Scientist: The target is a DUF4189 domain-containing protein: MRHLAVALPLLWLADATAPAVKPRILAGPEIIAAFEGKTVAGAYADGLAVKETYAVGGAITYWDPRGEDTGNWSVMNNLFCTFYSSMAGGCFRVVQVSANCFDYYAMTTSPEEALNPTGKSAYTARASVQGMASTCPDELQA

The starting minibinder is: MVDTSGYSDEQKRAVFRSLMRRLKERIAAGRIDDEMSALFQHAFQLLIVLDLDPDLLAQQREVRRLAVEKFPDRPRSGFSAALR

Co-folded model of the target and the binder:
């Protein structure tokens, strides 16, 4: 019902319903397509802000309120892995929860749990790609 | 990163344990560098190919605990990104 208040463009609303966005686990090629050359911004599950840039060629820059870090990203066995100069990172299962919203789950999280989490904050971090409007549920709240 | 694709699972576990020992030594010495990052990366690759063996996961979590204890003021990039 997002269209009756916007009268002029409604004439083309026949079958304008987009498919419902269902959470889905990204395979390795899909992770690369979503993240390579992009900056993501969001928060850890506890609310700490985070930003990461995934350069073409595998370099990563990281920021949170305590400072910055650098390292490398890669895709291994359909997992998104980040490793930093200052310390080890890890590997993540990436769930696309909406058009521009991605949840990172530690690789020890089963696919079933990642798709059907038992709590609101079961992910490690939630982020969206900069340069596009975020569609993360917590940012769509009126 | 050392190619272990021809190793048996037992040999891969031995390499993993060696990586954990080397990481603990570097943490205890207060060393943070690109070699430390490479050791962690190799260890995670072995965890993946060994199907997240619970004993190896426990060893990696202990190394992470030691790192957090040694470097409590670092950005979370090194300590919490992969493990809650």
């Amino acid at each position: 019902m997002r269209h009756l208040a916007v009268a002029l463009p409604l004439l083309w609303l026949a079958d304008a319903t987009a498919p419902a966005v269902k959470p889905r686990i990204l395979a390795g090629p899909e992770i690369i397509a979503a993240f390579e050359g992009k900056t993501v911004a969001g928060a850890y599950a506890d609310g700490l802000a985070v930003k990461e840039t995934y350069a073409v060629g595998g370099a990563i820059t990281y920021w949170d309120p305590r400072g910055e870090d650098t390292g490398n990203w890669s895709v291994m066995n359909n997992l998104f892995c980040t490793f930093y100069s200052s310390m080890a990172g890890g590997c993540f299962r990436v769930v696309q929860v909406s058009a521009n919203c991605f949840d990172y789950y530690a690789m020890t999280t089963s696919p079933e749990e990642a798709l059907n989490p038992t709590g609101k904050s079961a992910y490690t971090a939630r982020a969206s790609v900069q340069g596009m409007a975020s569609t993360c549920p917590d940012e769509l709240q009126a | 990163m050392v190619d272990t694709s021809g190793y048996s699972d037992e040999q891969k576990r031995a390499v993993f344990r060696s990586l954990m020992r080397r990481l603990k030594e570097r943490i205890a010495a207060g060393r943070i560098d690109d070699e430390m990052s490479a050791l962690f990366q190799h260890a995670f690759q072995l965890l993946i190919v060994l199907d997240l063996d619970p004993d190896l996961l426990a060893q990696q979590r202990e190394v992470r605990r030691l790192a957090v204890e040694k470097f409590p003021d670092r950005p979370r990039s090194g300590f919490s990104a992969a493990l809650r």

All structures and outcomes here are computational predictions, assessed at the binding interface rather than measured.

What does Phe40Asp/Phe44Trp do to the binder?

Colleague: Predicted binding is essentially unchanged, so the starting design remains the incumbent. Both positions lie in helix 2. Trp44 covers the same target patch as the phenylalanine: Phe83, Gly90, Cys91 and Met107. Asp40 keeps contact with target Met87 but loses Ala88. The patch seems to accept a larger ring, although the edits could offset each other.

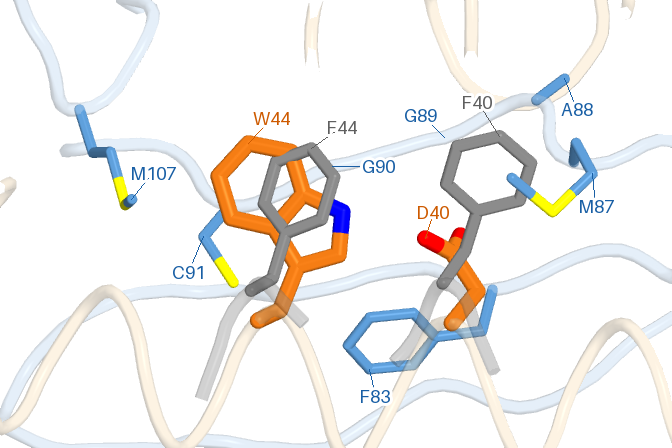
Phe40Asp/Phe44Trp near target Phe83, Met87 and Met107, with old side chains gray, new ones orange and target residues blue. Dashes in these pictures mark polar contacts in a single prediction; a bond that most other predictions lack is treated as absent in the text.

Scientist: How about Ser37Tyr/Phe44Met/Ala81Leu?

Colleague: The modelled interface holds about level, and the incumbent stays. In helix 2, Ser37 hydrogen-bonds to the backbone of target Tyr84; tyrosine instead bonds to target Asn72 and lies against Phe83, Tyr84 and Ser85. Met44 retains its patch except Gly90, while loop residue 81 loses its faint contacts. Gains and losses may cancel.

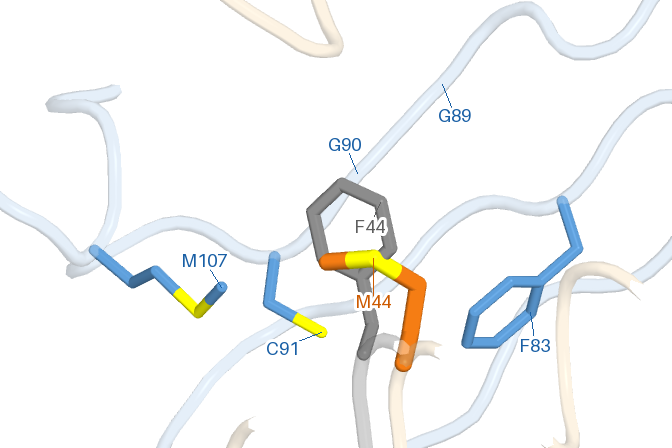
Phe44Met beside target Phe83, Gly90, Cys91 and Met107.

Scientist: What happens with Ile32Glu/Ala67Val?

Colleague: The modelled interface improves, making this variant the incumbent. Loop residue 32 touched target Ser86 and now reaches Met87 too. In helix 3, valine offers Met87 more nonpolar surface than alanine did. Closer packing around that methionine may help, though neither edit is isolated. The binder's tail also shifts: Gly78 gains backbone hydrogen bonds to target Tyr44 and Tyr62, while Arg76 loses its salt bridge to target Asp46.

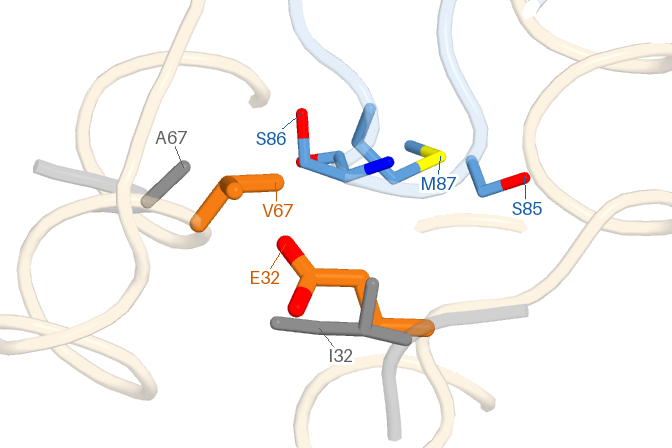
Ile32Glu/Ala67Val with target Ser85, Ser86 and Met87.

Scientist: And Asp33Gly/Ser37Asp/Ser77Pro?

Colleague: Predicted binding is sharply reduced, with no reliable placement of the binder. In the incumbent, loop residue Asp33 grazes target Ser85, and both Ser37 and the tail's Ser77 hydrogen-bond to target Tyr84. Aspartate and proline lack serine's hydroxyl donor, so disrupting those bonds is a plausible cause.

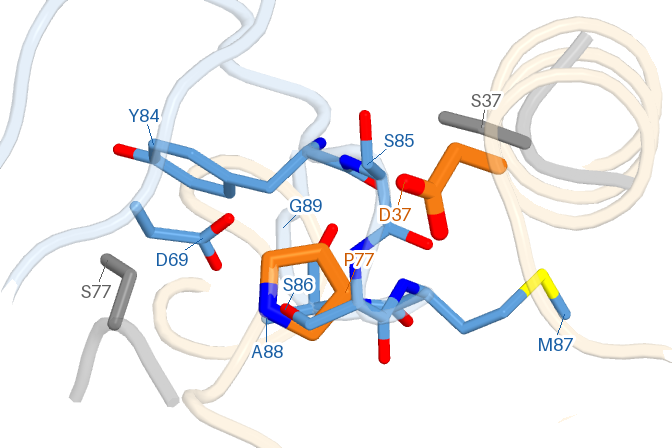
Ser77Pro and Ser37Asp overlaid on the incumbent's pose, near target Asp69 and Tyr84.

Scientist: What comes of Ser37Gly/Ile48Leu?

Colleague: This pair is predicted to impair binding. Glycine gives up the hydrogen bond to target Tyr84. Further along helix 2, Ile48 nestles among target Met76, Asn77, Leu79, Cys91 and Met107, whereas leucine reaches only Leu79. The two are similarly hydrophobic, which suggests that branching matters here, though the lost bond may contribute too.

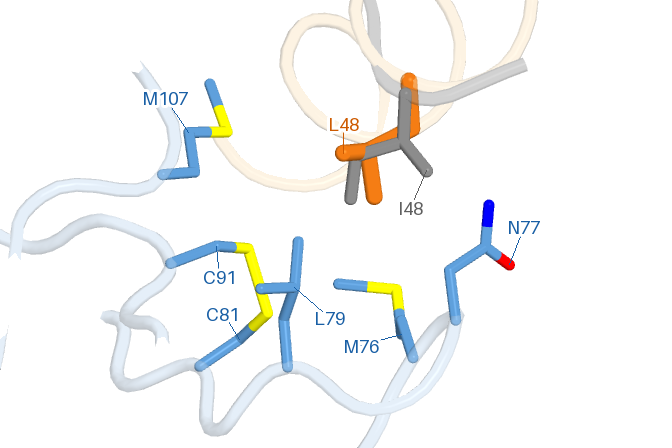
Ile48Leu among target Met76, Asn77, Leu79, Cys91 and Met107.

Scientist: How does Ser37Trp/Ile48Gln/Ser80Glu fare?

Colleague: It is predicted to destabilize the complex severely, and no dependable bound arrangement emerges. A bulky ring replaces the hydrogen-bonding Ser37, a polar amide replaces Ile48 at a largely nonpolar patch, and a charge appears where the tail's Ser80 met target Ala88 and Gly89. Any of these could be responsible.

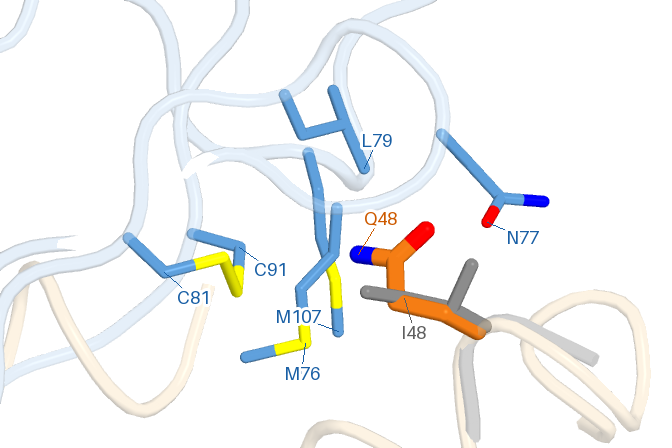
Ile48Gln superimposed on the incumbent's pose, beside target Met76, Leu79 and Met107.

Scientist: What about Gln45Arg/Leu47Val?

Colleague: The modelled interface deteriorates. Both edits are in helix 2. Arginine still rests on target Met76, as glutamine did, but the shorter valine hardly reaches target Met107, which leucine covered. Lost reach is a reasonable explanation, although the added charge may also matter.

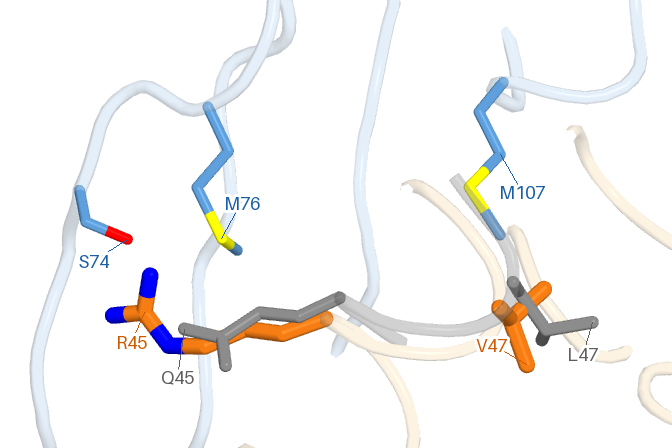
Gln45Arg/Leu47Val with target Ser74, Met76 and Met107.

Scientist: And the variant Asp33Glu/Arg61His?

Colleague: Predicted binding is reduced. Residue 33 only brushes target Ser85 either way, and residue 61, in helix 3, loses a marginal contact with target Thr108. These small local changes explain little. Farther off, the tail rearranges, with Ser77 and Gly78 losing contacts to target Tyr62.

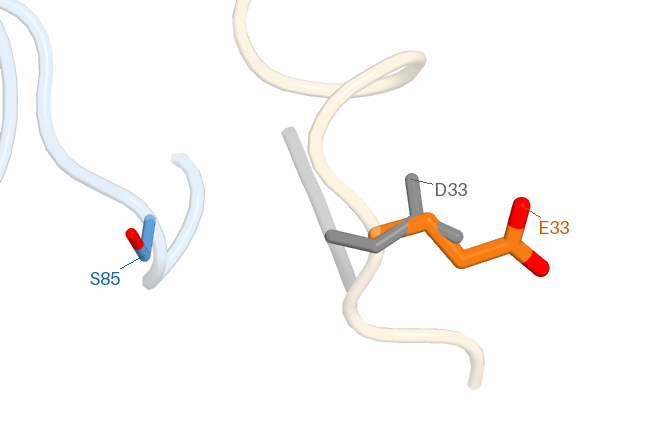
Asp33Glu next to target Ser85.

Scientist: What does Gln45Ile/Ala81Tyr do?

Colleague: It is predicted to destabilize the complex. Isoleucine loses glutamine's contact with target Met76, and Tyr81 finds no lasting partner where alanine skimmed target Thr124. Extra hydrophobic surface presumably offers little unless it reaches the target.

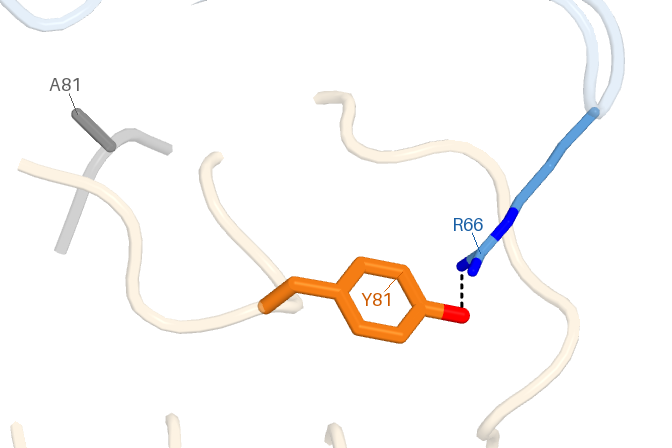
Ala81Tyr near target Arg66, with the earlier binder overlaid on the new pose.

Scientist: How about Gln45Arg/Arg64Phe/Phe79Glu?

Colleague: The modelled interface deteriorates greatly, leaving the binder's position uncertain. Besides altering the contact with target Met76, this removes helix 3's Arg64, which hydrogen-bonds to the backbone of target Gly89. In the tail, Phe79 lies against target residues including Tyr44, Phe92 and Glu52. Glutamate there would sacrifice aromatic packing and might repel Glu52, but its share cannot be separated.

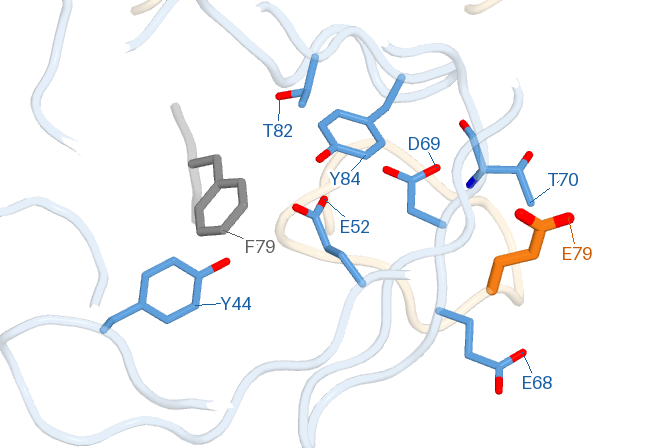
Phe79Glu placed on the incumbent's pose, near target Tyr44, Glu52 and Tyr84.

Scientist: What follows from Asp34Pro/Ala81Phe?

Colleague: Predicted binding stays about the same, and neither edit is kept. Proline, early in helix 2, removes Asp34's hydrogen bond to target Ser85, and Phe81 makes no consistent contact. New hydrogen bonds from binder Arg74 to target Arg66 and Ser86 may compensate.

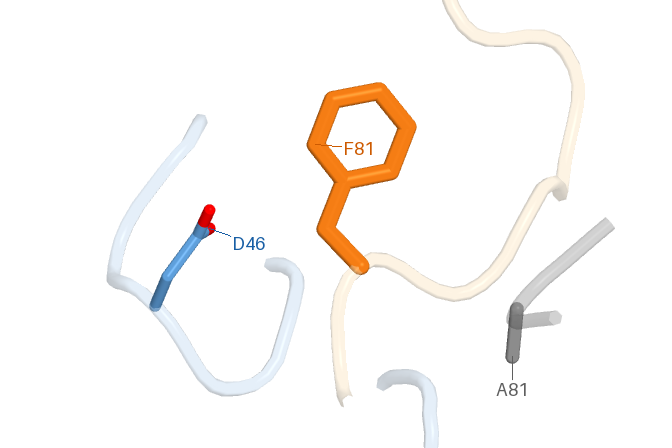
Ala81Phe and target Asp46, with the earlier binder superimposed on the new pose.

Scientist: And Gln41Val/Arg84His?

Colleague: Together they are predicted to impair binding substantially. Val41, in helix 2, preserves the contact with target Phe83. At the binder's end, histidine loses arginine's packing against target Tyr44 and its salt bridge to Asp46, as might be expected of a shorter, mostly neutral side chain. Yet binder Arg76 takes over both partners, so the contacts don't fully explain the size of the drop.

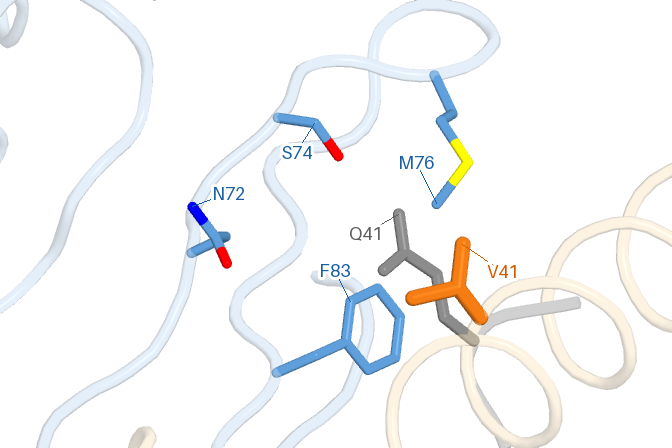
Gln41Val beside target Asn72, Ser74, Met76 and Phe83.

Scientist: What happens with Glu32Ala/Phe40Asn/Phe44Tyr?

Colleague: Predicted binding is greatly improved, and this becomes the incumbent, still carrying Val67. Ala32 keeps target Ser86 but releases Met87. Asn40 meets target Phe83 and Met87 just as phenylalanine did, and the binder's Tyr44 keeps an aromatic ring on the same patch. Binder Asp33 gains a backbone-to-backbone hydrogen bond with target Ser85, and Arg74 a backbone bond to target Arg66. Smaller side chains at 32 and 40 may let the binder settle differently, but no single edit can be credited.

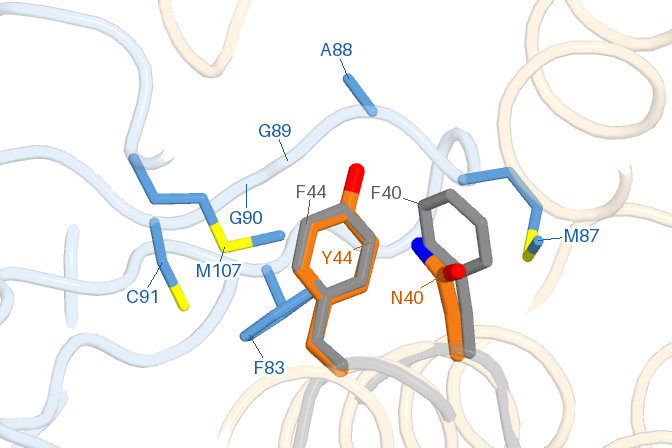
Phe44Tyr and Phe40Asn against target Phe83, Met87, Cys91 and Met107.

Scientist: How does Gln41Met/Arg74Phe/Arg76Trp fare?

Colleague: The modelled interface deteriorates drastically, with no trustworthy docking. Gln41 touched target Met76 and Phe83, and Arg74 touched Ala88. Arg76 lay along target Tyr44 and Leu48 while pairing with Asp46. Aromatic replacements remove two positive charges from the tail, and tryptophan cannot form that salt bridge, which may account for part of the loss.

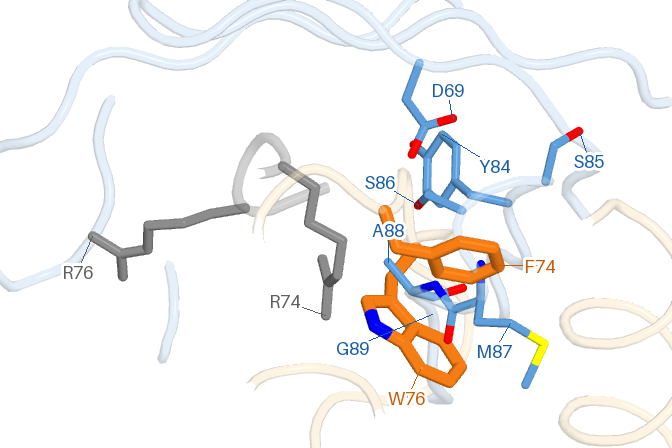
Arg76Trp and Arg74Phe overlaid on the incumbent's pose, near target Asp69, Tyr84 and Ala88.

Scientist: What about Met36Ser/Ala82Asp?

Colleague: This variant is predicted to improve binding, and both edits join the incumbent. Ser36, in helix 2, still touches target Met87 despite being smaller. In the tail, Ala82 had no stable partner, whereas aspartate sits against target Gly90 and Phe92 and hydrogen-bonds to the backbone of Cys91. A carboxylate suits a backbone NH, so this new anchor is a plausible contributor, though Ser36 may help too.

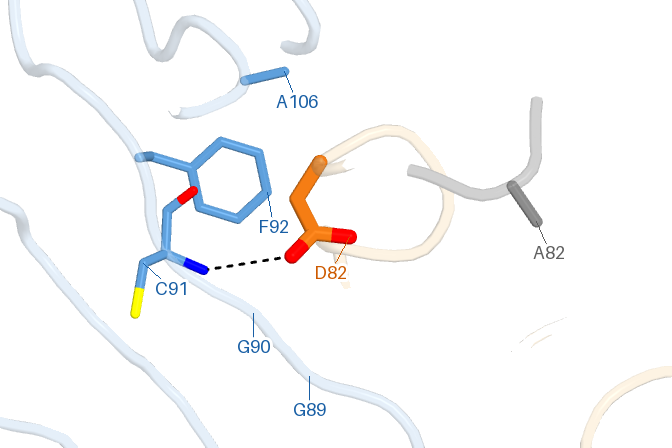
Ala82Asp by target Gly90, Cys91 and Phe92, with the earlier binder laid over the new pose.

Scientist: And Asn40Leu/Tyr44His/Leu47Ile?

Colleague: Predicted binding is reduced steeply, and the bound geometry becomes unreliable. These helix 2 positions together covered target Phe83, Met87, Gly90, Cys91 and Met107. Histidine is smaller than tyrosine and more polar than the phenylalanine, tryptophan and methionine accommodated earlier, so it may suit the patch poorly. The altered shapes at 40 and 47 could also interfere.

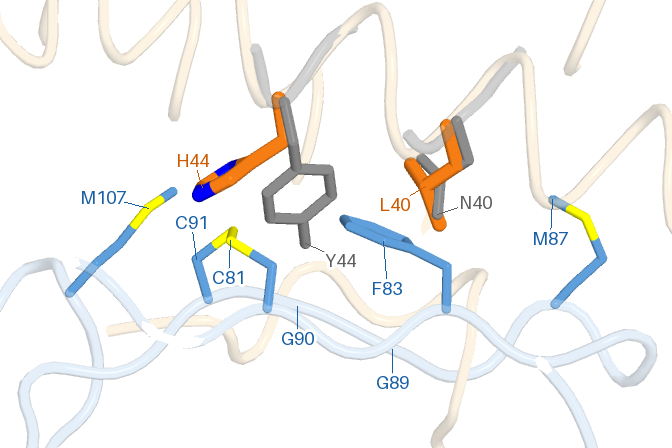
Tyr44His and Asn40Leu set on the incumbent's pose, beside target Phe83, Met87 and Met107.

Scientist: What does Arg76Asn/Phe79Tyr do?

Colleague: It leaves predicted binding roughly unchanged, so the incumbent stands. Asn76 gives up the salt bridge to target Asp46 but hydrogen-bonds to Asp69 and touches Tyr62 and Ala88. Residue 79 moves from target Glu52 and Phe92 to target Tyr44. The tail apparently has alternative arrangements, and that salt bridge looks replaceable.

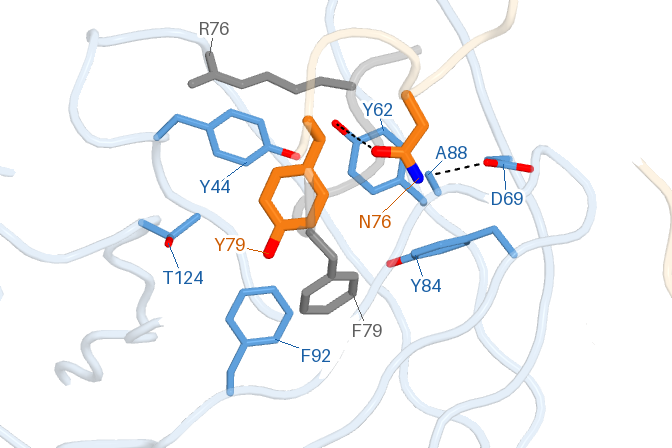
Arg76Asn/Phe79Tyr among target Tyr44, Tyr62, Asp69 and Phe92.

Scientist: Which design comes out best overall?

Colleague: The one carrying Ile32Ala/Met36Ser/Phe40Asn/Phe44Tyr/Ala67Val/Ala82Asp. Its predicted binding is greatly improved over the start, and its interface is modelled with confidence: MVDTSGYSDEQKRAVFRSLMRRLKERIAAGRADDESSALNQHAYQLLIVLDLDPDLLAQQREVRRLVVEKFPDRPRSGFSADLR

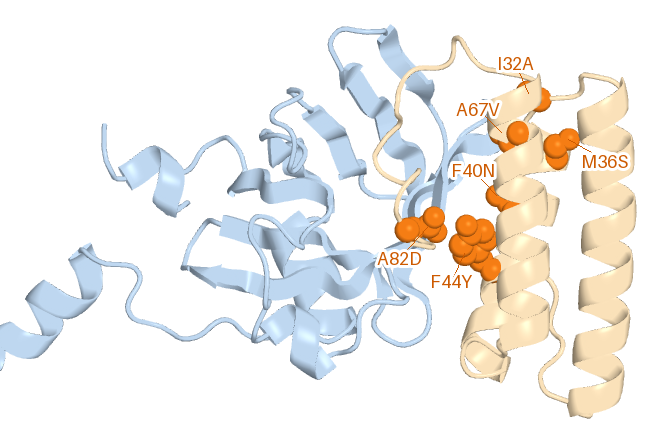
The whole final complex, with the target pale blue, the binder pale orange and side chains that differ from the start as orange spheres.

Scientist: So what does this target want from a binder?

Colleague: The predictions favor a helix laid across target Met76, Phe83, Cys91 and Met107. On the binder, that means a large, mostly nonpolar side chain at 44, tyrosine in the best design, supported by Leu47, Ile48 and glutamines at 41 and 45. Around target Ser86 and Met87, modest side chains suffice: Ala32, Ser36, Asn40 and Val67. Hydrogen bonds to the target's backbone, from Ser37, Asp82 and the main chain of Asp33, complement the packing. In the tail, the predictions favor a polar hydrogen-bonding residue at 76 and an aromatic ring at 79.

They disfavor reshaping 47 or 48, placing histidine at 44, putting charge at 79, and swapping the interface arginines for aromatics, while added bulk at 81 finds no partner. Because every variant combines edits, these preferences remain inferences about individual positions.